# Substitutions in a nanobody against a KTSC domain

A lone tyrosine, set on a helix among isoleucines and arginines, marks the site studied here. The target is a KTSC domain-containing protein from an Ignavibacteriota bacterium, possibly just one domain of it, and the binder is a 121-residue nanobody. All structures and binding effects described here are predicted; none is measured.

Target sequence: MPEFKIINVTSSSIKSYGYDKQLRILRVWFLNGHVYDYIDVPNRIFERLQESPSKGEYINRIIKEFIFRKIA

Starting nanobody: EVQLVESGGGTVQPGGSLRLSCEVSGTDGFVPNMGWDRQAPGKQRELVATIKSIEGTKYADSVKGRFAISRDKDKNTVYLEMNNLKPEDTAVYYCDVKHYDFSTDSISDSWGQGTQVTVSS

Folding the sequences together gives this model.
């Protein structure tokens, strides 16, 4: 079961995200209540997301290129 | 510098099989999407198959049930198993990849030089 440290985001679409480095899963909680897991995301990509001036823009441009599963 | 090396092409009779492989090197270690295109003489380049990660596969209708794409994520190698080959499968097959470029923080496309597949009776 993944373990996430939740990071809250000020964004028009994203509530928060969390990353499990061991499983390489990035979970994104959207403001509309949907939750997605992005699979096989390298830590280096997560680090670039953390450094991004707009988390929502980075997720839309880069993270959505990963295979995903809708959790909720 | 990203490099793609295709291999496995050749000449076969109709109904025959070939396995293409493409080894990708020179990336920052992340390649979210890999695939194969083909271009027959006098035709436009067309998508054959793609794979996201190790499981998200898509195929052109003309090859469904005959071709299978797979990848070895640890080696950044993609394979195309081609079965029941037909003359209309004759083309140059190109490996293509989408890869993350850490210097630009963007997804870039790259492709190889191609490998010839000829299906002749």
């Amino acid at each position: 079961m993944p373990e996430f440290k939740i990071i809250n985001v000020t964004s028009s679409s994203i509530k928060s995200y969390g990353y499990d480095k061991q499983l390489r899963i990035l979970r994104v909680w959207f403001l509309n209540g949907h939750v997605y897991d992005y699979i096989d995301v390298p830590n280096r990509i997560f680090e670039r997301l953390q450094e991004s001036p707009s988390k929502g823009e980075y997720i839309n441009r880069i993270i959505k290129e990963f295979i995903f599963r809708k959790i909720a | 510098e990203v490099q793609l090396v295709e291999s496995g092409g050749g000449t076969v009779q109709p109904g025959g099989s070939l396995r293409l492989s493409c080894e990708v090197s020179g990336t920052d270690g992340f390649v979210p999407n890999m695939g194969w295109d083909r271009q027959a003489p006098g035709k436009q380049r067309e998508l054959v198959a793609t794979i996201k990660s190790i499981e998200g596969t898509k195929y052109a209708d003309s090859v469904k049930g005959r071709f299978a794409i797979s990848r070895d994520k640890d080696k950044n190698t993609v394979y195309l198993e081609m079965n029941n080959l037909k003359p209309e499968d004759t083309a140059v097959y190109y490996c293509d990849v989408k890869h993350y470029d850490f210097s630009t923080d963007s997804i870039s496309d790259s492709w190889g030089q191609g490998t010839q597949v000829t299906v002749s009776s």

Residues are numbered sequentially along each chain, without an antibody numbering scheme. Each mutant is built on the best design so far, called the template, and compared with it. The first template is the starting nanobody, which cannot be placed reliably on the target.

## P32I

The first mutant, P32I in CDR1, is a predicted improvement on the template. The binder now adopts a credible position, with Ile32 resting against the target's Glu65. Isoleucine offers a branched nonpolar surface and frees the backbone from proline's ring, and either could help. P32I is carried forward.

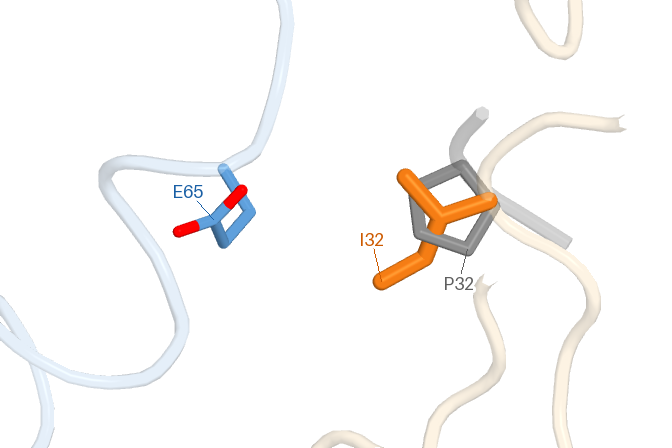
P32I beside the target's Glu65, with the old side chain gray, the new one orange and target residues blue. Throughout, dashed lines are the polar contacts of just the one model drawn; the text follows the consensus of the predictions, so the two can differ.

## Y100W

The binder bearing Y100W, in CDR3, is predicted to stick to the target less well than the template. Tyr100 lies against the target's Ile45, Tyr58 and Ile62 and hydrogen-bonds to Tyr58. With tryptophan, the binding arrangement becomes uncertain. The larger ring, which lacks a hydroxyl, probably fits this spot poorly, and Tyr100 stays.

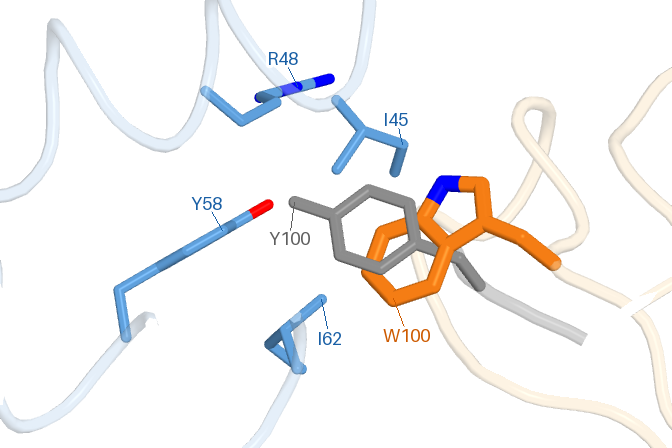
Y100W with the target's Ile45, Arg48, Tyr58 and Ile62.

## H99Y

With H99Y, also in CDR3, the modelled grip is far better. Neither histidine nor tyrosine makes a lasting contact with the target, although the binder's Ile32 now touches the target's Phe66. The benefit may be indirect, through the shape of the binder's loops, but the contacts do not establish this. H99Y joins the template.

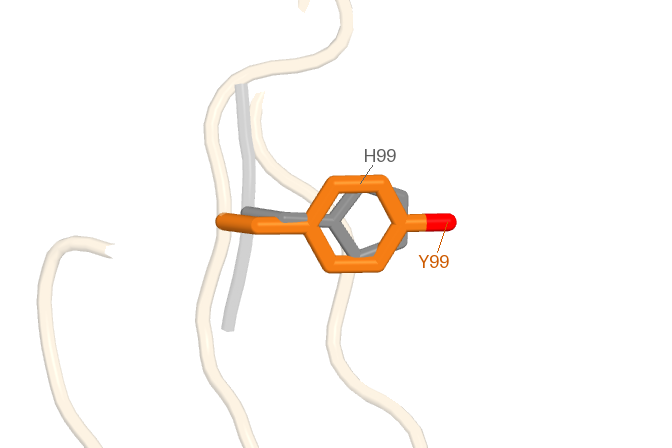
H99Y, with no target residue near enough to be drawn.

## Y100L

Y100L is a large predicted step back from the template. Leucine still reaches the target's Ile62, but gives up tyrosine's contact with Ile45 and its packing and hydrogen bond with Tyr58. The binder's Ile32 also leaves the target's Phe66.

Together with the tryptophan result, this suggests that hydrophobicity alone is not enough at position 100, where ring shape and a hydroxyl both seem useful. The template is unchanged.

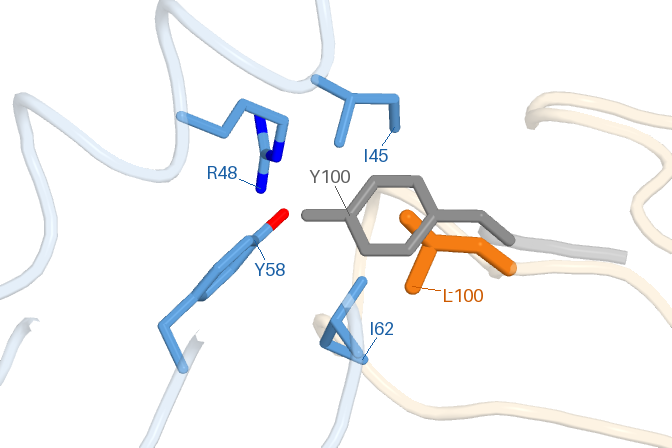
Y100L with the target's Ile45, Arg48, Tyr58 and Ile62.

## F30Y, K52T and Y100L

A mutant bearing F30Y, K52T and Y100L is expected to bind far worse than the template, and has no dependable placement. In the template, Phe30 of CDR1 nestles against the target's Pro42, Ile45 and Phe66. Lys52 of CDR2 lies along the target's Ile67 and hydrogen-bonds to the backbone of Glu65.

Y100L is costly by itself and could account for the decline, so this mutant says little about the other two substitutions. It is discarded.

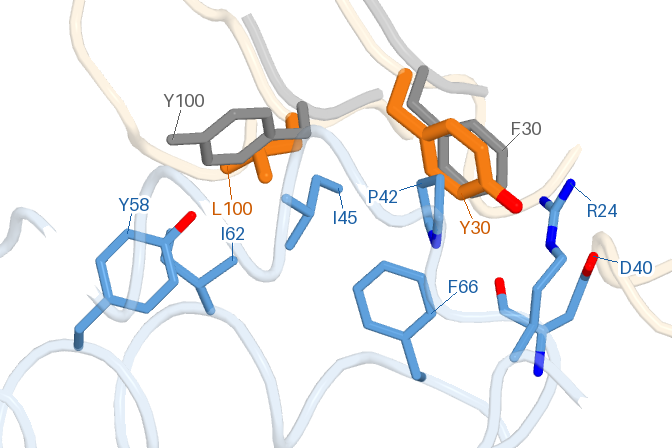
F30Y and Y100L, laid onto the earlier design's pose, with the target's Arg24, Asp40, Pro42, Ile45, Tyr58, Ile62 and Phe66.

## D28Q, K52I and Y100M

With D28Q, K52I and Y100M, the predicted grip weakens. Neutral Gln28 loses the salt bridge that Asp28 makes with the target's Arg44. Ile52 drops lysine's hydrogen bond and only grazes the target's Ile67 and Phe68. Met100 keeps the target's Ile45 and Ile62 but loses Tyr58.

Elsewhere, the binder's Phe30 leaves the target's Ile45, its Lys98 meets Glu65, and its Ile54 forms a backbone-to-backbone hydrogen bond with Phe68. The lost polar contacts plausibly outweigh these gains, though no single substitution can be blamed. The template stands.

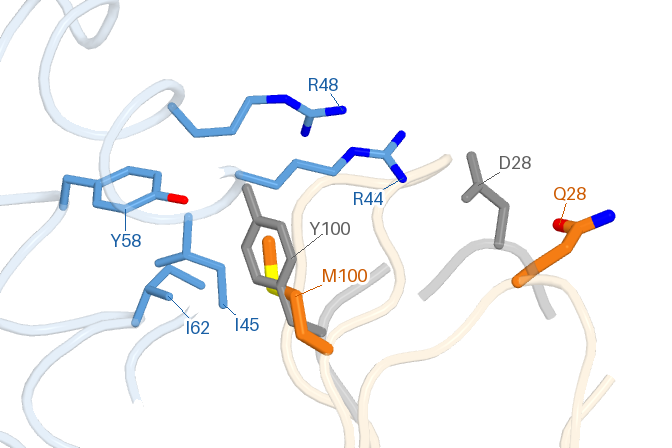
Y100M and D28Q with the target's Arg44, Ile45, Arg48, Tyr58 and Ile62.

## D28A, F30M and E55D

The combination of D28A, F30M and E55D is a computed regression from the template. Ala28 cannot pair with the target's Arg44, and Met30 holds Pro42 and Ile45 but not Phe66. Glu55 forms a salt bridge with the target's Arg69, which the shorter Asp55 hardly reaches.

CDR2 also shifts: Lys52 leaves the target's Ile67, Ile51 takes up contact with it, and Ser53 and the Ile54 backbone engage the target's Phe68. Both mutants that remove the binder's Asp28 fare worse, which hints that its charge matters, but neither isolates it. None of these substitutions is kept.

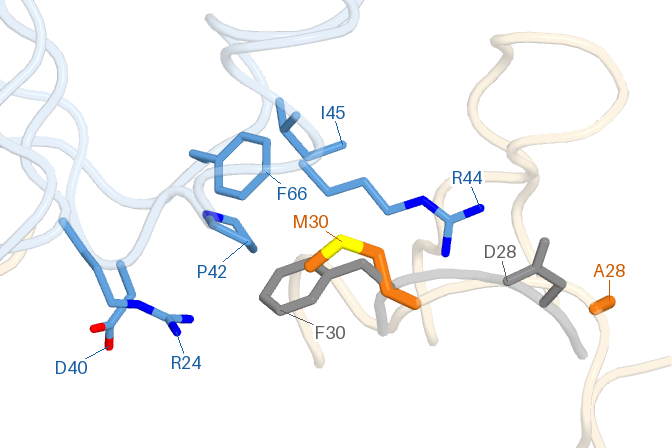
F30M and D28A with the target's Arg24, Asp40, Pro42, Arg44, Ile45 and Phe66.

## K52T

The binder bearing K52T alone is predicted to hold the target better than the template. Threonine gives up the hydrogen bond to the target's Glu65 backbone but stays against Ile67, and the binder's Ile54 gains contact with the target's Asp40. A short side chain may let CDR2 settle more comfortably.

K52T is carried forward. Its earlier appearance alongside F30Y and Y100L shows how a helpful substitution can be hidden by its companions.

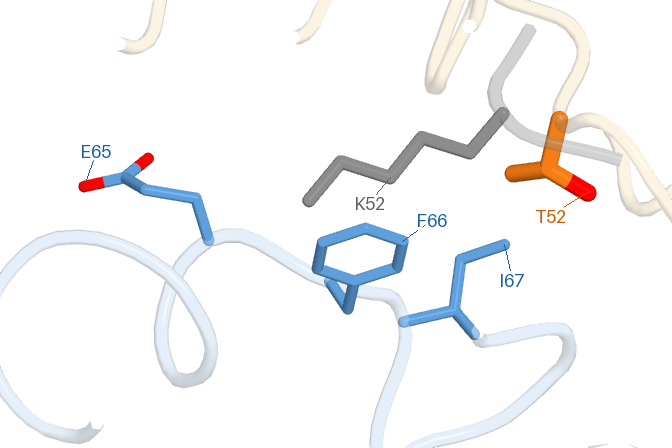
K52T with the target's Glu65, Phe66 and Ile67.

## S106A

With S106A in CDR3, the modelled grip is about the same. Serine and alanine both just brush the target's Arg61 and Ile62, so the hydroxyl appears to contribute little. The template keeps Ser106.

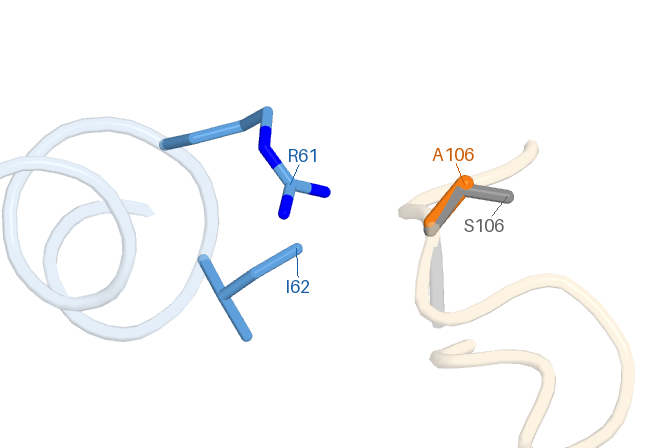
S106A with the target's Arg61 and Ile62.

## F102Y, T104L and D109H

F102Y, T104L and D109H, all in CDR3, together give a predicted improvement on the template. Like phenylalanine, Tyr102 lies against the target's Arg44, Ile45 and Arg48, with a backbone hydrogen bond to Arg48. Aromatic rings suit such a surface because they can rest on the flat tips and nonpolar stems of arginines. Positions 104 and 109 make no persistent target contact before or after.

The differences lie elsewhere. The binder's Lys98 now touches the target's Glu65 and hydrogen-bonds to its backbone. The binder's Tyr100 gains a hydrogen bond to Arg48 while losing its packing against Tyr58, and its Phe30 leaves Ile45. The loop may have resettled, but the credit cannot be divided. All three substitutions enter the template.

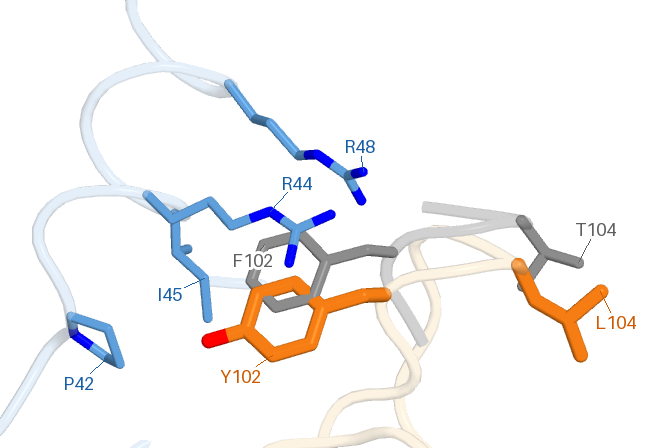
F102Y and T104L with the target's Pro42, Arg44, Ile45 and Arg48.

## G56R

The binder bearing G56R, in CDR2, is expected to stick about as well as the template. Glycine makes no stable contact, and arginine only skims the target's Ile39, Ile67 and Phe68. The binder's Asp105 stops packing against the target's Tyr58, with no evident cost. This mutant is not adopted.

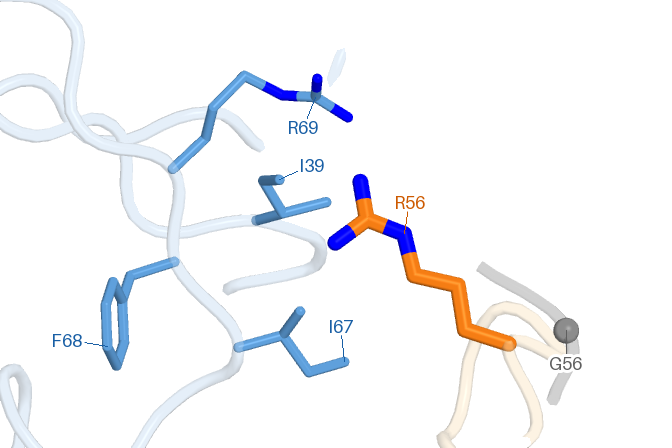
G56R with the target's Ile39, Ile67, Phe68 and Arg69.

## D105V

With D105V in CDR3, the predicted grip is far worse. Asp105 forms salt bridges with the target's Arg48 and Arg61, and both touches and hydrogen-bonds to Tyr58. Valine retains only the backbone hydrogen bond to Arg61. The binder also loses the packing of Lys98 on the target's Glu65 and the hydrogen bond from Tyr100 to Arg48.

A carboxylate between these arginines probably helps anchor the whole loop, which a nonpolar side chain cannot do. Asp105 stays.

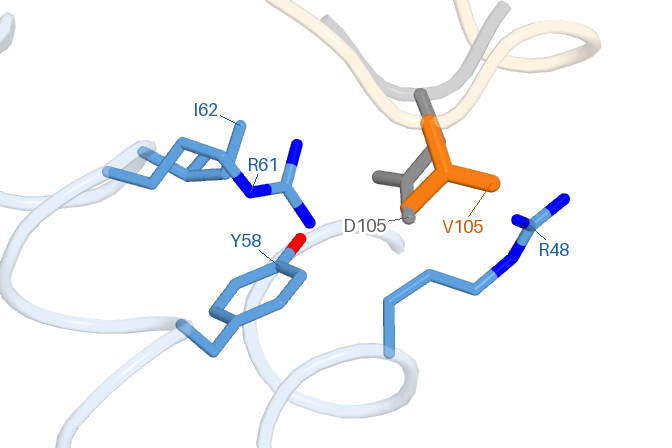
D105V with the target's Arg48, Tyr58, Arg61 and Ile62.

## F30A, S53E, Y102F and D105F

Combining F30A, S53E, Y102F and D105F brings a large computed regression, and the binder's position becomes unclear. Alanine removes the ring that meets the target's Pro42 and Phe66. Glutamate replaces a serine that hydrogen-bonds to the target's Asp40, which could set acid against acid. Y102F restores the starting residue, while D105F removes the carboxylate again.

Given the valine result, position 105 is a likely contributor, though the others may add to the loss. The template remains as it is.

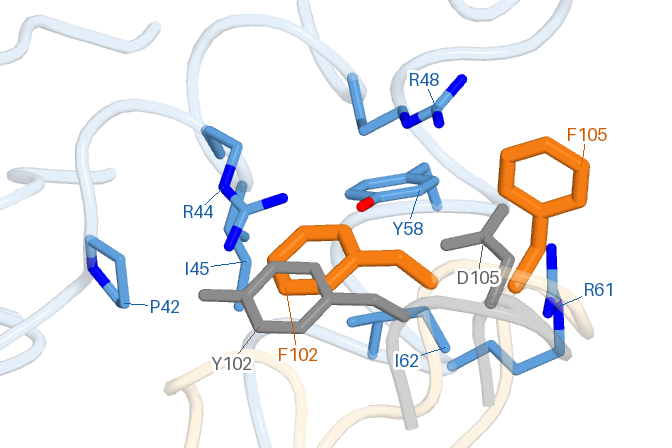
Y102F and D105F with the target's Pro42, Arg44, Ile45, Arg48, Tyr58, Arg61 and Ile62.

## E55G

The E55G mutant is predicted to bind much like the template. Glu55 pairs with the target's Arg69 in an earlier design, but in this template it has no lasting contact, and neither does glycine. The binder's Asp105 again loses its packing against the target's Tyr58 without apparent harm. Glu55 is retained, though it seems dispensable here.

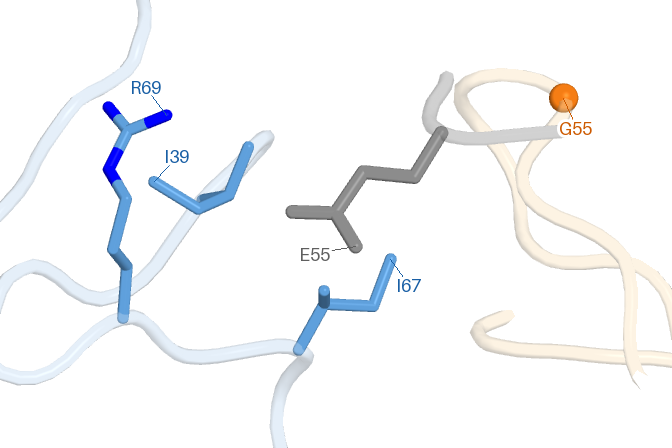
E55G with the target's Ile39, Ile67 and Arg69.

## T52R

With T52R, the modelled hold on the target is far weaker. Arginine touches the target's Ile67 just as threonine does, so the contacts do not explain the drop. Since threonine also outperforms lysine, a long, positively charged side chain may be hard to accommodate here. Thr52 stays.

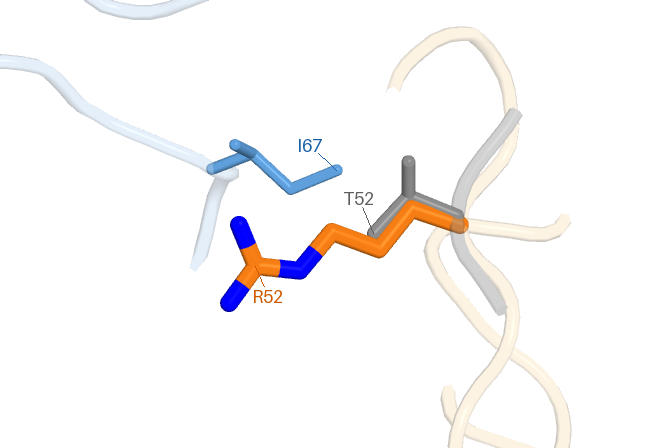
T52R with the target's Ile67.

## G29F, N33G, G56R and S106R

G29F, N33G, G56R and S106R together are a predicted improvement on the template. Positions 29 and 33 in CDR1 have no sustained target contact before or after. Arg106, like serine, only grazes the target's Arg61 and Ile62. Arg56 comes close to the target's Arg69, a normally unfavorable meeting of like charges, and the binder's Asp105 stops packing against the target's Tyr58.

These contacts do not account for the gain. G56R alone makes little difference, and a change in CDR1 shape is only one possibility. All four substitutions are kept.

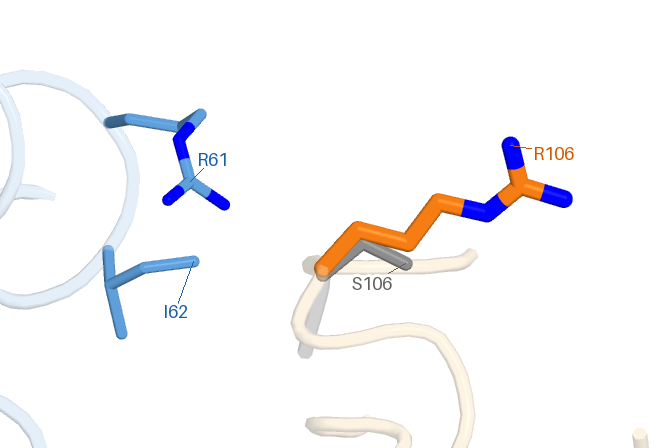
S106R with the target's Arg61 and Ile62.

## The resulting nanobody

This last mutant is the best design overall. It carries G29F, P32I, N33G, K52T, G56R, H99Y, F102Y, T104L, S106R and D109H. It is predicted to bind far better than the starting nanobody, with a confidently modelled interface.

Final sequence: EVQLVESGGGTVQPGGSLRLSCEVSGTDFFVIGMGWDRQAPGKQRELVATITSIERTKYADSVKGRFAISRDKDKNTVYLEMNNLKPEDTAVYYCDVKYYDYSLDRISHSWGQGTQVTVSS

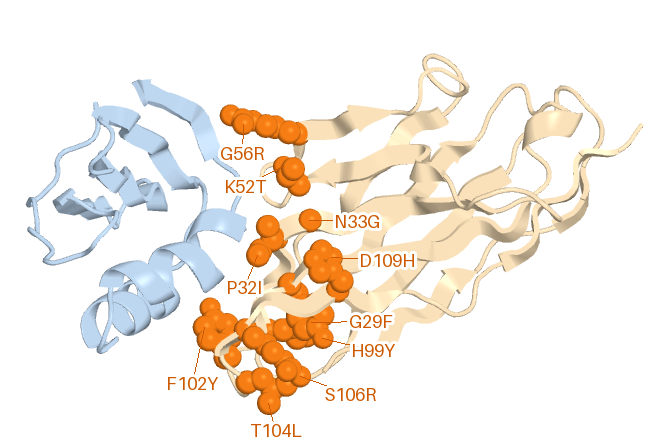
The final complex, with the target pale blue, the binder pale orange and side chains that differ from the start shown as orange spheres.

## What the target wants from a binder

The predictions most clearly favor a tyrosine and an acid in CDR3, facing the target's helices. The binder's Tyr100 covers the target's Ile45 and Ile62 and hydrogen-bonds to Arg48 and Tyr58, while Asp105 pairs with Arg61 in the final model. Around them, an aromatic ring at 102 lies on the target's Arg44, Ile45 and Arg48, Lys98 forms a salt bridge with Glu65, and Ile107 meets Ile62 and Glu65. Positions 98 and 107 are never varied, so their importance is inferred from structure alone.

In CDR1, the models favor Ile32 and, less certainly, Phe30 against the target's Phe66, with an acid at 28 opposite Arg44. In CDR2, they favor compact Thr52 on the target's Ile67, supported by Ser53 at Asp40 and Ile54 against Ile39, Asp40 and Ile67. The binder's Tyr99 is strongly favored despite having no steady contact, while its positions 55, 56 and 106 appear tolerant.

The predictions argue against tryptophan or an aliphatic side chain at binder position 100, a nonpolar replacement for Asp105, and a long basic side chain at 52.